# Side-chain swaps in a minibinder against YmcA

The target is the cell fate regulator YmcA from Alicyclobacillus, a member of the YheA/YmcA/DUF963 family. The modelled binding site is mostly helical, with hydrophobic stretches, charged and polar patches, and a short run of loop.

Target sequence: MSVIEKDTNRVLLLAKADAIAAAIAGSEEAKSFWQARAKMERHVEAQKLFDELKRKTNALLTLKDRLGEKHEKYQRMKAETDALWDRLADIPVALQYKAAQDELNGLLQEVTLIMLARLREQLPVERGPRQCGSGGCSSGGCGGSCGGH

The starting design is a helical minibinder of 93 residues: SVNIDVLASILELLSFLLYMSNITSSEDPYDLKIYVLKTMIAIADKMSKEEAEVAKKAKSYLEKIIKDNDDLSDKIRKLLDKAIKKLDKIINS

The two are predicted to dock like this:
Amino acid sequence: MSVIEKDTNRVLLLAKADAIAAAIAGSEEAKSFWQARAKMERHVEAQKLFDELKRKTNALLTLKDRLGEKHEKYQRMKAETDALWDRLADIPVALQYKAAQDELNGLLQEVTLIMLARLREQLPVERGPRQCGSGGCSSGGCGGSCGGH
Amino acid sequence: SVNIDVLASILELLSFLLYMSNITSSEDPYDLKIYVLKTMIAIADKMSKEEAEVAKKAKSYLEKIIKDNDDLSDKIRKLLDKAIKKLDKIINS
């Protein structure tokens, strides 16, 4: 009985996790994202620009880790990446995709932060570097996780 | 004091959320991804063979992130590899 009860308890807990995932997948944010992505799939120039932006953004993260934000190489690549964002702004389907992407990512981040907040005191996991001088929750354009409200 | 079944369910959900955010993000909070991966590693350290099915599902999501991205930062890739290695240990135990 205890083995069967333990297995039932596990099934119920996993079902709750699946229900959260299903709720996200059925959200207005997710529906808007998939609709916008479908439009992007028909726009080759926009696709190429987003692919380049993804590569540049990932490269910026690597440069930030290695050299820091104040380094000349980081600043130059940041400027190049910003120029690509300006080009994207001239393509309406790409702007719509970016906006939908931002809305869905915001939802995912909020759910993730709620989960991590509940675990914080029970799992001694060191948080990432704090931005703007407050406990990793700062905002004001730093792009910090807890400060984005 | 926290039940391992709850922690394992949270690990599976975190792996899904990480995968979904990786698909959608162009300006992800880099520090959040690191925090999630470190949390997943901490949970995996408490798991055993009784959680192997959850470990398989979580590993599948992390492998999709690696497969779908050939340009991951070194720090994120290192954490993904560490998490997968710990999940493999559970699966193969």
């Amino acid at each position: 009985m205890s083995v069967i009860e333990k297995d039932t308890n596990r099934v119920l807990l996993l079902a709750k996790a699946d229900a959260i995932a299903a709720a996200i997948a059925g959200s207005e944010e997710a529906k808007s994202f998939w609709q916008a992505r479908a439009k992007m799939e028909r726009h080759v120039e926009a696709q190429k620009l987003f692919d380049e932006l993804k590569r540049k953004t990932n490269a910026l993260l690597t440069l930030k880790d290695r050299l820091g934000e104040k380094h000349e190489k980081y600043q130059r690549m940041k400027a190049e990446t910003d120029a690509l964002w300006d080009r994207l702004a001239d393509i309406p389907v790409a702007l719509q995709y970016k906006a939908a992407q931002d809305e869905l990512n915001g939802l995912l981040q909020e759910v993730t932060l709620i989960m991590l907040a509940r675990l914080r005191e029970q799992l001694p996991v060191e948080r990432g570097p704090r931005q703007c001088g407050s406990g990793g929750c700062s905002s004001g354009g730093c792009g910090g996780s807890c400060g984005g409200h | 004091s926290v039940n391992i079944d709850v922690l394992a369910s949270i690990l599976e959900l975190l792996s899904f959320l990480l995968y979904m955010s990786n698909i959608t993000s162009s300006e992800d909070p880099y520090d959040l991804k690191i925090y999630v991966l470190k949390t997943m590693i901490a949970i995996a350290d408490k798991m055993s063979k009784e959680e192997a099915e959850v470990a398989k599902k979580a590993k599948s999501y992390l492998e999709k992130i690696i497969k779908d991205n050939d340009d991951l930062s070194d720090k994120i890739r290192k954490l993904l590899d560490k998490a997968i290695k710990k999940l493999d240990k559970i699966i193969n135990s």

All structures and outcomes here are computed, and none has been confirmed by experiment. Each mutant carries a swap in the binder and is compared with the template, meaning the best design up to that point.

## I23T

What happens when threonine replaces I23 in the binder's first helix?

Prediction: The mutant scores below the template. I23 only grazes the target's F33 and R37, yet with threonine the model cannot place the binder confidently. A hydrophobic side chain may be preferred near the aromatic ring, though such light contact hardly explains the result.

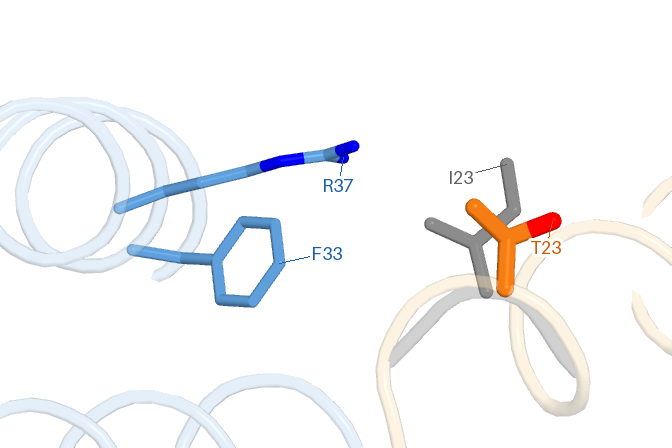
I23T beside target F33 and R37, with the old side chain in gray, the new one in orange and target residues in blue. Only one of the repeated predictions is pictured each time, with dashes for its possible hydrogen bonds; the text goes by what most predictions agree on, which may be fewer bonds.

## Y35K

How does lysine fare in place of Y35 in the second helix?

Prediction: This swap is expected to impair binding. Y35 lies against the target's L116, V125 and R127, and the lysine mutant has no reliable modelled arrangement. Losing the broad ring probably removes useful packing, and a positive charge near R127 may add to the cost.

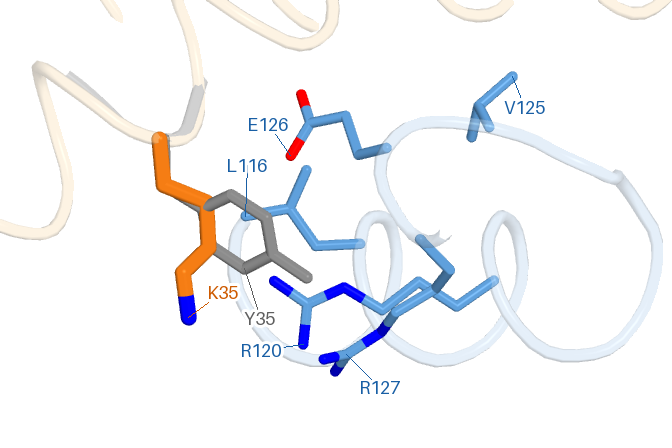
Y35K with target L116, R120, V125, E126 and R127.

## S25F

What does phenylalanine do at S25, in the loop between the first two helices?

Prediction: The mutant comes out ahead, and S25F enters the template. Serine rests against the target's N105, whereas phenylalanine reaches F50, L53, K54, T57 and W85. The ring appears to fill a patch lined by aromatic and aliphatic groups. Burying that surface seems to outweigh nearby losses, including hydrogen bonds from binder T24 to target Q101 and from binder D28 to target N105.

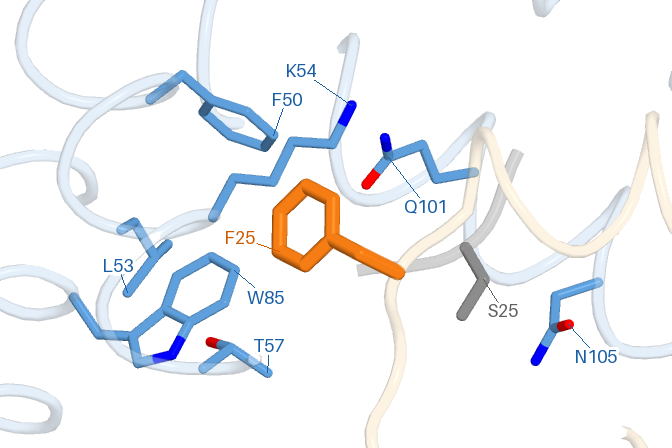
S25F among target F50, L53, K54, T57, W85 and N105.

## L13F

How does the same ring do at L13 in the first helix?

Prediction: By the model, this mutant is far less likely to bind. L13 nestles among the target's I20, A21 and M115, while phenylalanine leaves the binder's placement uncertain. Both side chains are hydrophobic, so shape is the likely problem: a rigid ring may not fit a space that suits leucine.

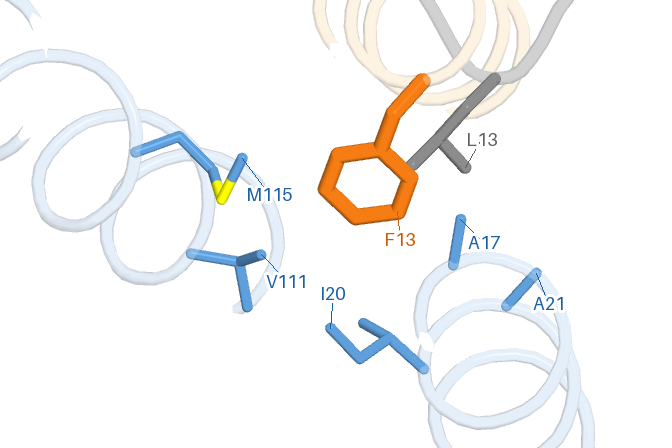
L13F with target A17, I20, A21, V111 and M115.

## K75Y

What if K75 in the fourth helix becomes tyrosine?

Prediction: The mutant falls behind the template. Lysine just brushes the target's D65, and tyrosine makes fuller contact with it. That added contact may be a poor trade for a positive charge near an acidic side chain.

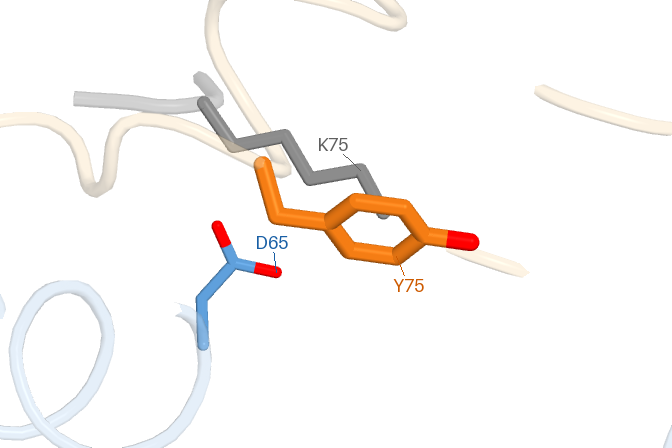
K75Y next to target D65.

## I43R

What is the effect of arginine at I43 in the second helix?

Prediction: The model rates the swap as damaging. Isoleucine meets L123 in the target's loop, but arginine finds no lasting partner. A leucine offers nothing to a charged group, so the swap probably gives up hydrophobic packing without compensation.

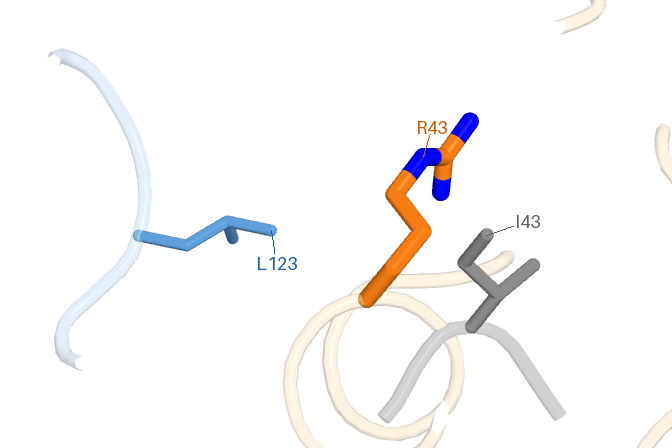
I43R next to target L123.

## L32G

What follows when glycine replaces L32 in the second helix?

Prediction: Binding becomes less likely, by the model. L32 sits against the target's Q109, T112 and L113, and glycine keeps none of these contacts steadily. The hydrogen bond from binder Y30 to target D65 also disappears. Lost packing is the simplest explanation, although glycine may loosen the helix too.

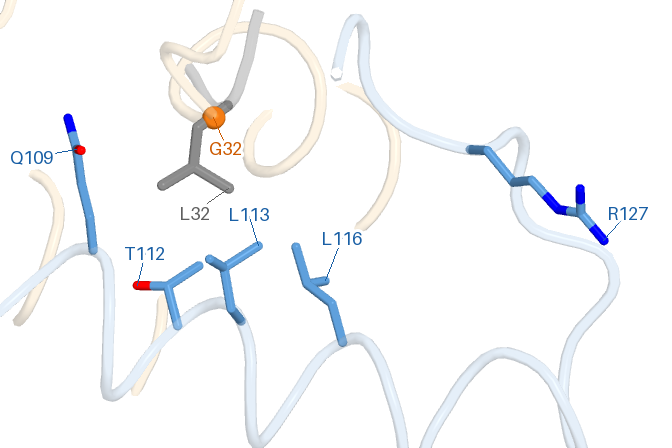
L32G with target Q109, T112, L113, L116 and R127.

## K38Q

How does glutamine compare with K38 in the second helix?

Prediction: It scores below the template. Lysine skims the target's V125 and E126, whereas glutamine skims only V125. A weak attraction to the acidic E126 may be lost, but these marginal contacts leave the cause unclear.

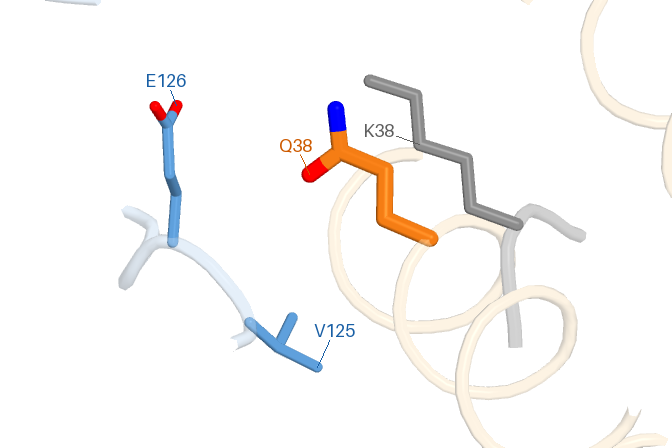
K38Q beside target V125 and E126.

## Y30E

What happens with glutamate at Y30, at the start of the second helix?

Prediction: The swap is expected to impair binding severely. Y30 leans on the target's L61 and hydrogen-bonds to D65. With glutamate, the model finds no convincing arrangement for the complex. The swap removes the ring and brings a negative charge toward an aspartate, plausibly replacing a hydrogen bond with repulsion.

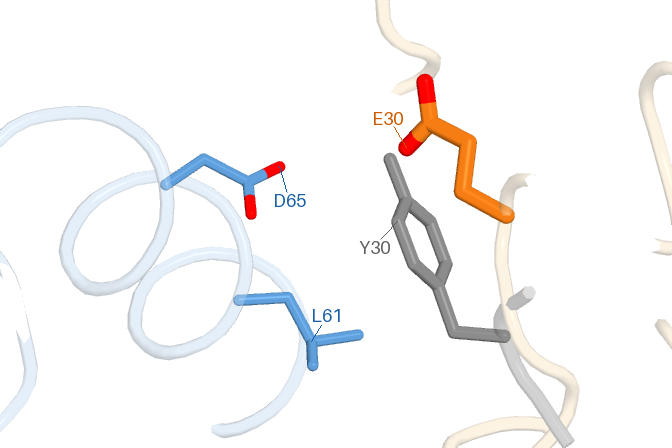
Y30E with target L61 and D65.

## Y30G

And what if Y30 becomes glycine?

Prediction: This mutant also comes out behind the template. Glycine has no stable contact with the target, so the interactions with L61 and D65 are gone. Elsewhere, binder D71 shifts its packing from target R55 to K54, forming a salt bridge. The penalty is smaller than with glutamate, suggesting that losing tyrosine is one cost and adding an acid is another.

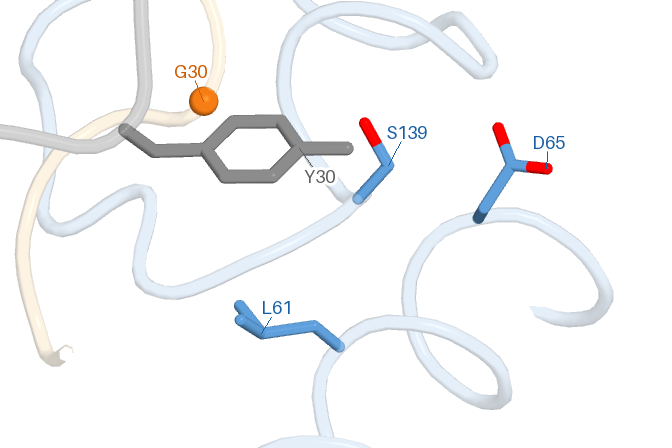
Y30G with target L61, D65 and S139.

## L17V

How does the shorter valine fare at L17 in the first helix?

Prediction: The swap is tolerated, scoring about level with the template, which keeps leucine. L17 contacts the target's V111 and T112. Valine meets L108 instead, while binder L14 picks up target M115. This hydrophobic stretch seems able to trade one packing arrangement for another.

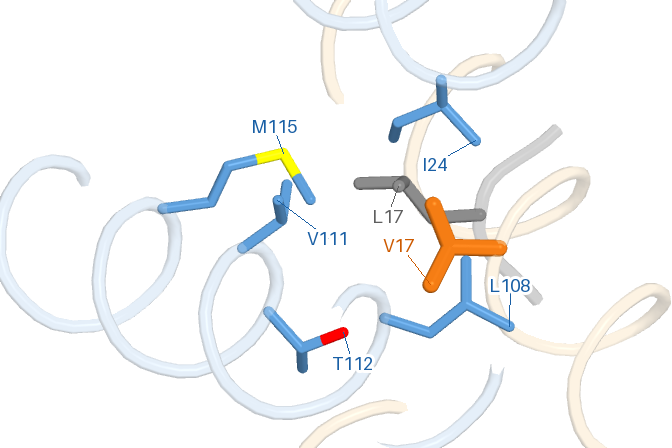
L17V among target I24, L108, V111, T112 and M115.

## T24N

What does asparagine do at T24, in the loop after the first helix?

Prediction: The model finds this mutant less likely to bind. Both residues lie against the target's Q101 and N105, but only threonine hydrogen-bonds to N105. Binder I23 also loses contact with target W34. Asparagine is a capable hydrogen-bonding residue, so the loss suggests that threonine's particular geometry matters here.

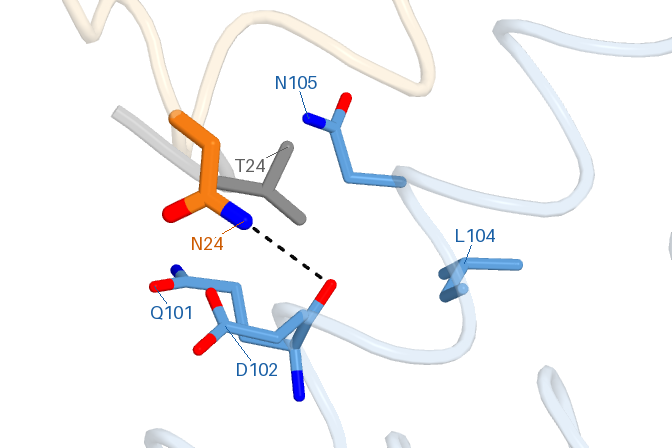
T24N with target Q101, D102, L104 and N105.

## I10A

What comes of trimming I10 in the first helix to alanine?

Prediction: The mutant scores far above the template, and I10A is carried forward with S25F. Isoleucine touches the target's M115 and L119, while alanine keeps only L119. Binder L14 now reaches target M115, binder E50 gains a backbone hydrogen bond with target R10, and binder E51 settles against that same arginine. The smaller side chain may let the helix seat better, improving contacts well beyond the swapped position.

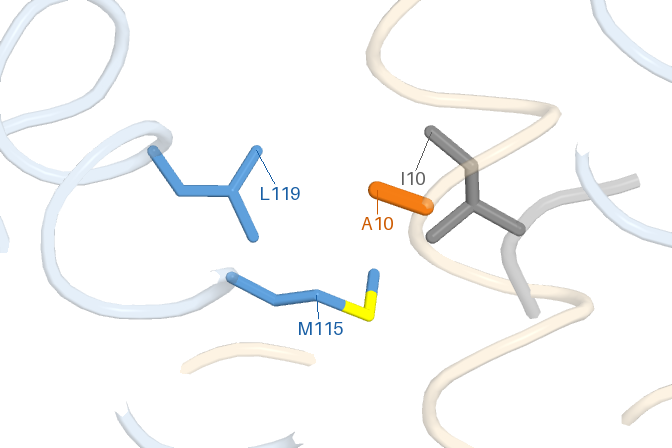
I10A beside target M115 and L119.

## P29N

What if P29, just before the second helix, becomes asparagine?

Prediction: The swap is expected to improve binding, and it joins I10A and S25F in the template. Both residues contact the target's Q109, so the local packing does not explain the gain. Farther away, binder I23 meets target F33 and binder D71 forms a salt bridge with target K54, while binder S9 leaves target L14. Releasing proline's backbone constraint may allow this adjustment.

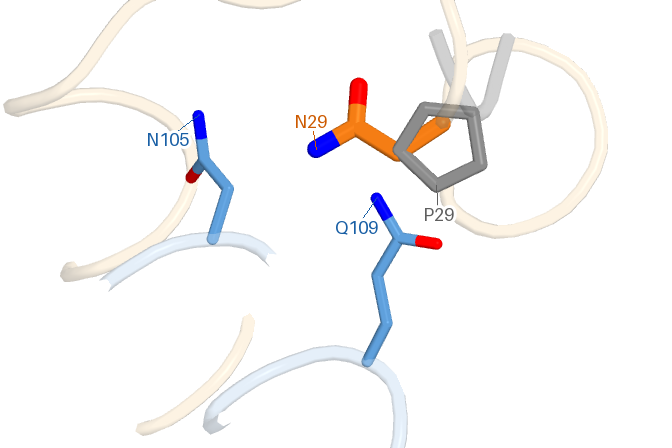
P29N with target N105 and Q109.

## E50Q

How does neutral glutamine compare with E50, in the loop after the second helix?

Prediction: The two score about the same, and E50 stays. Glutamine loses the salt bridge to the target's K6 but retains the backbone hydrogen bond with R10. A new salt bridge between binder K57 and target D18 may offset the loss, as may renewed contact between binder S9 and target L14.

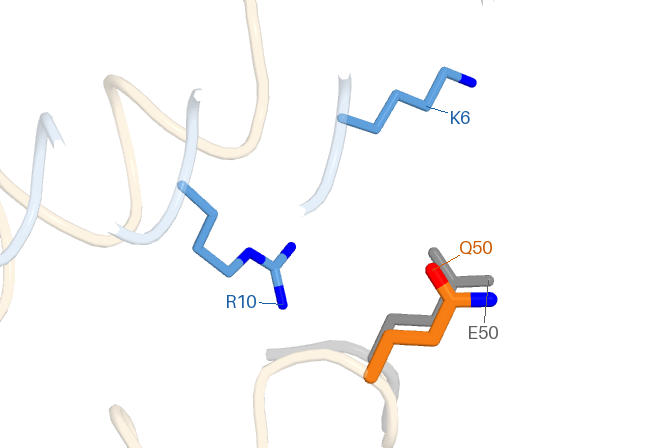
E50Q beside target K6 and R10.

## E50D

What about aspartate, a shorter acid, at E50?

Prediction: This swap is tolerated as well, leaving the template unchanged. Again the salt bridge to target K6 goes and the backbone hydrogen bond with target R10 remains. Binder S9 and K75 gain contacts with target L14 and D65, respectively. Together, the two swaps suggest that this salt bridge is dispensable.

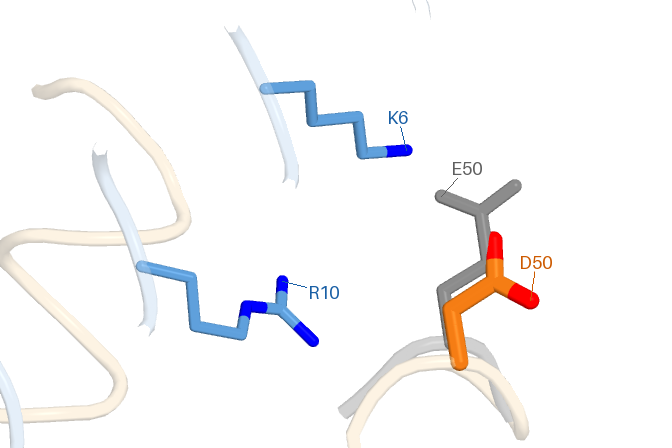
E50D beside target K6 and R10.

## D71T

What happens when threonine replaces D71, in the loop before the fourth helix?

Prediction: The mutant comes out roughly even, and the template keeps D71. Threonine gives up the packing and salt bridge with the target's K54, but preserves contact with R55 and hydrogen bonding to N58. Binder D74 also gains a salt bridge to target R66. A small polar residue that still engages N58 may be enough.

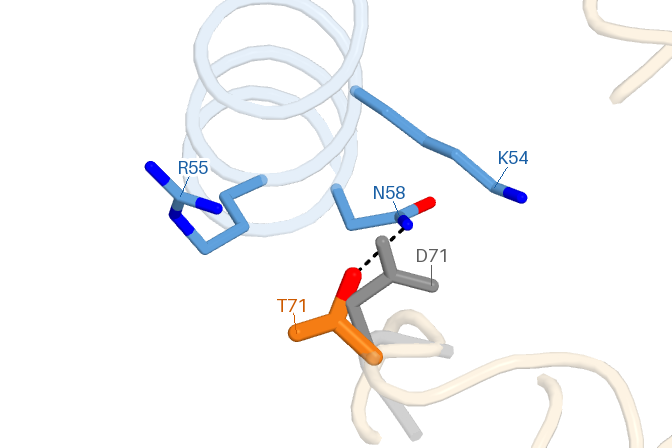
D71T with target K54, R55 and N58.

## E27R

What does reversing the charge do at E27, in the loop between the first two helices?

Prediction: Modelled binding hardly changes, and the swap is not carried forward. Both side chains rest on the target's T57. Arginine adds a salt bridge to target D82 but also approaches the positive K78, so attraction and repulsion may cancel. Other contacts shift both ways, with binder L7 gaining target L123 and binder N29 losing target Q109.

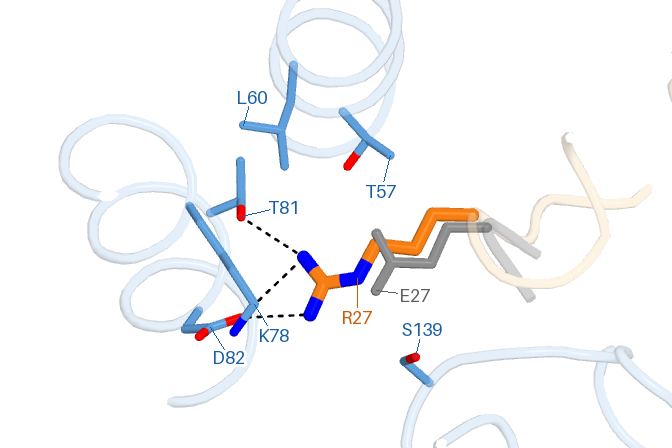
E27R with target T57, L60, K78, T81 and D82.

## I10A/S25F/P29N

The best design of the series carries I10A/S25F/P29N. It scores far above the starting design, and the model is confident in its interface.

Final sequence: SVNIDVLASALELLSFLLYMSNITFSEDNYDLKIYVLKTMIAIADKMSKEEAEVAKKAKSYLEKIIKDNDDLSDKIRKLLDKAIKKLDKIINS

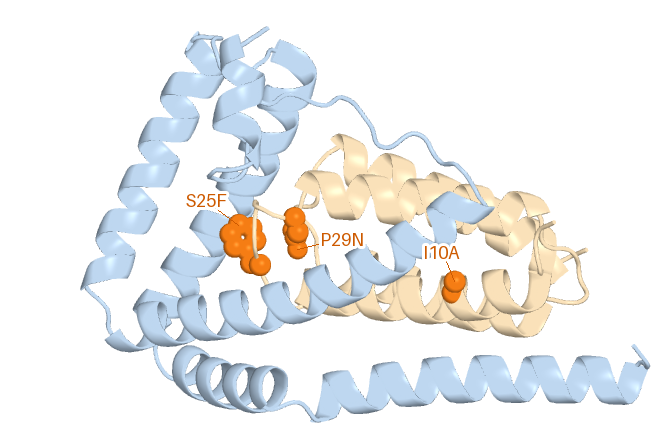
The whole final complex, with the target in pale blue, the binder in pale orange and the side chains of I10A/S25F/P29N as orange spheres.

## What YmcA wants from a binder

The predictions favor a hydrophobic first helix with carefully sized side chains. Alanine is much preferred to isoleucine at binder position 10, opposite target L119. Leucine suits position 13, against target I20, A21 and M115, while position 17 accepts leucine or valine.

In the following loop, they favor phenylalanine at position 25 for the patch around target F50, K54 and T57, and threonine at 24 for its hydrogen bond to target N105. Nearby, isoleucine does better than threonine at binder position 23, and asparagine better than proline at 29.

On the second helix, the favored residues are tyrosine at 30 for target L61 and D65, leucine at 32 for target Q109, T112 and L113, tyrosine at 35 for target L116, V125 and R127, and isoleucine at 43 for target L123. Binder positions 27, 50 and 71 are more forgiving, tolerating the polar or charged alternatives tried.

The predictions argue most strongly against phenylalanine at binder position 13 and an acid at 30. They also disfavor glycine at 30 or 32, positive charges in place of the packing residues at 35 and 43, and the neutral replacements tried for binder K38 and K75, both of which lie near acidic target residues.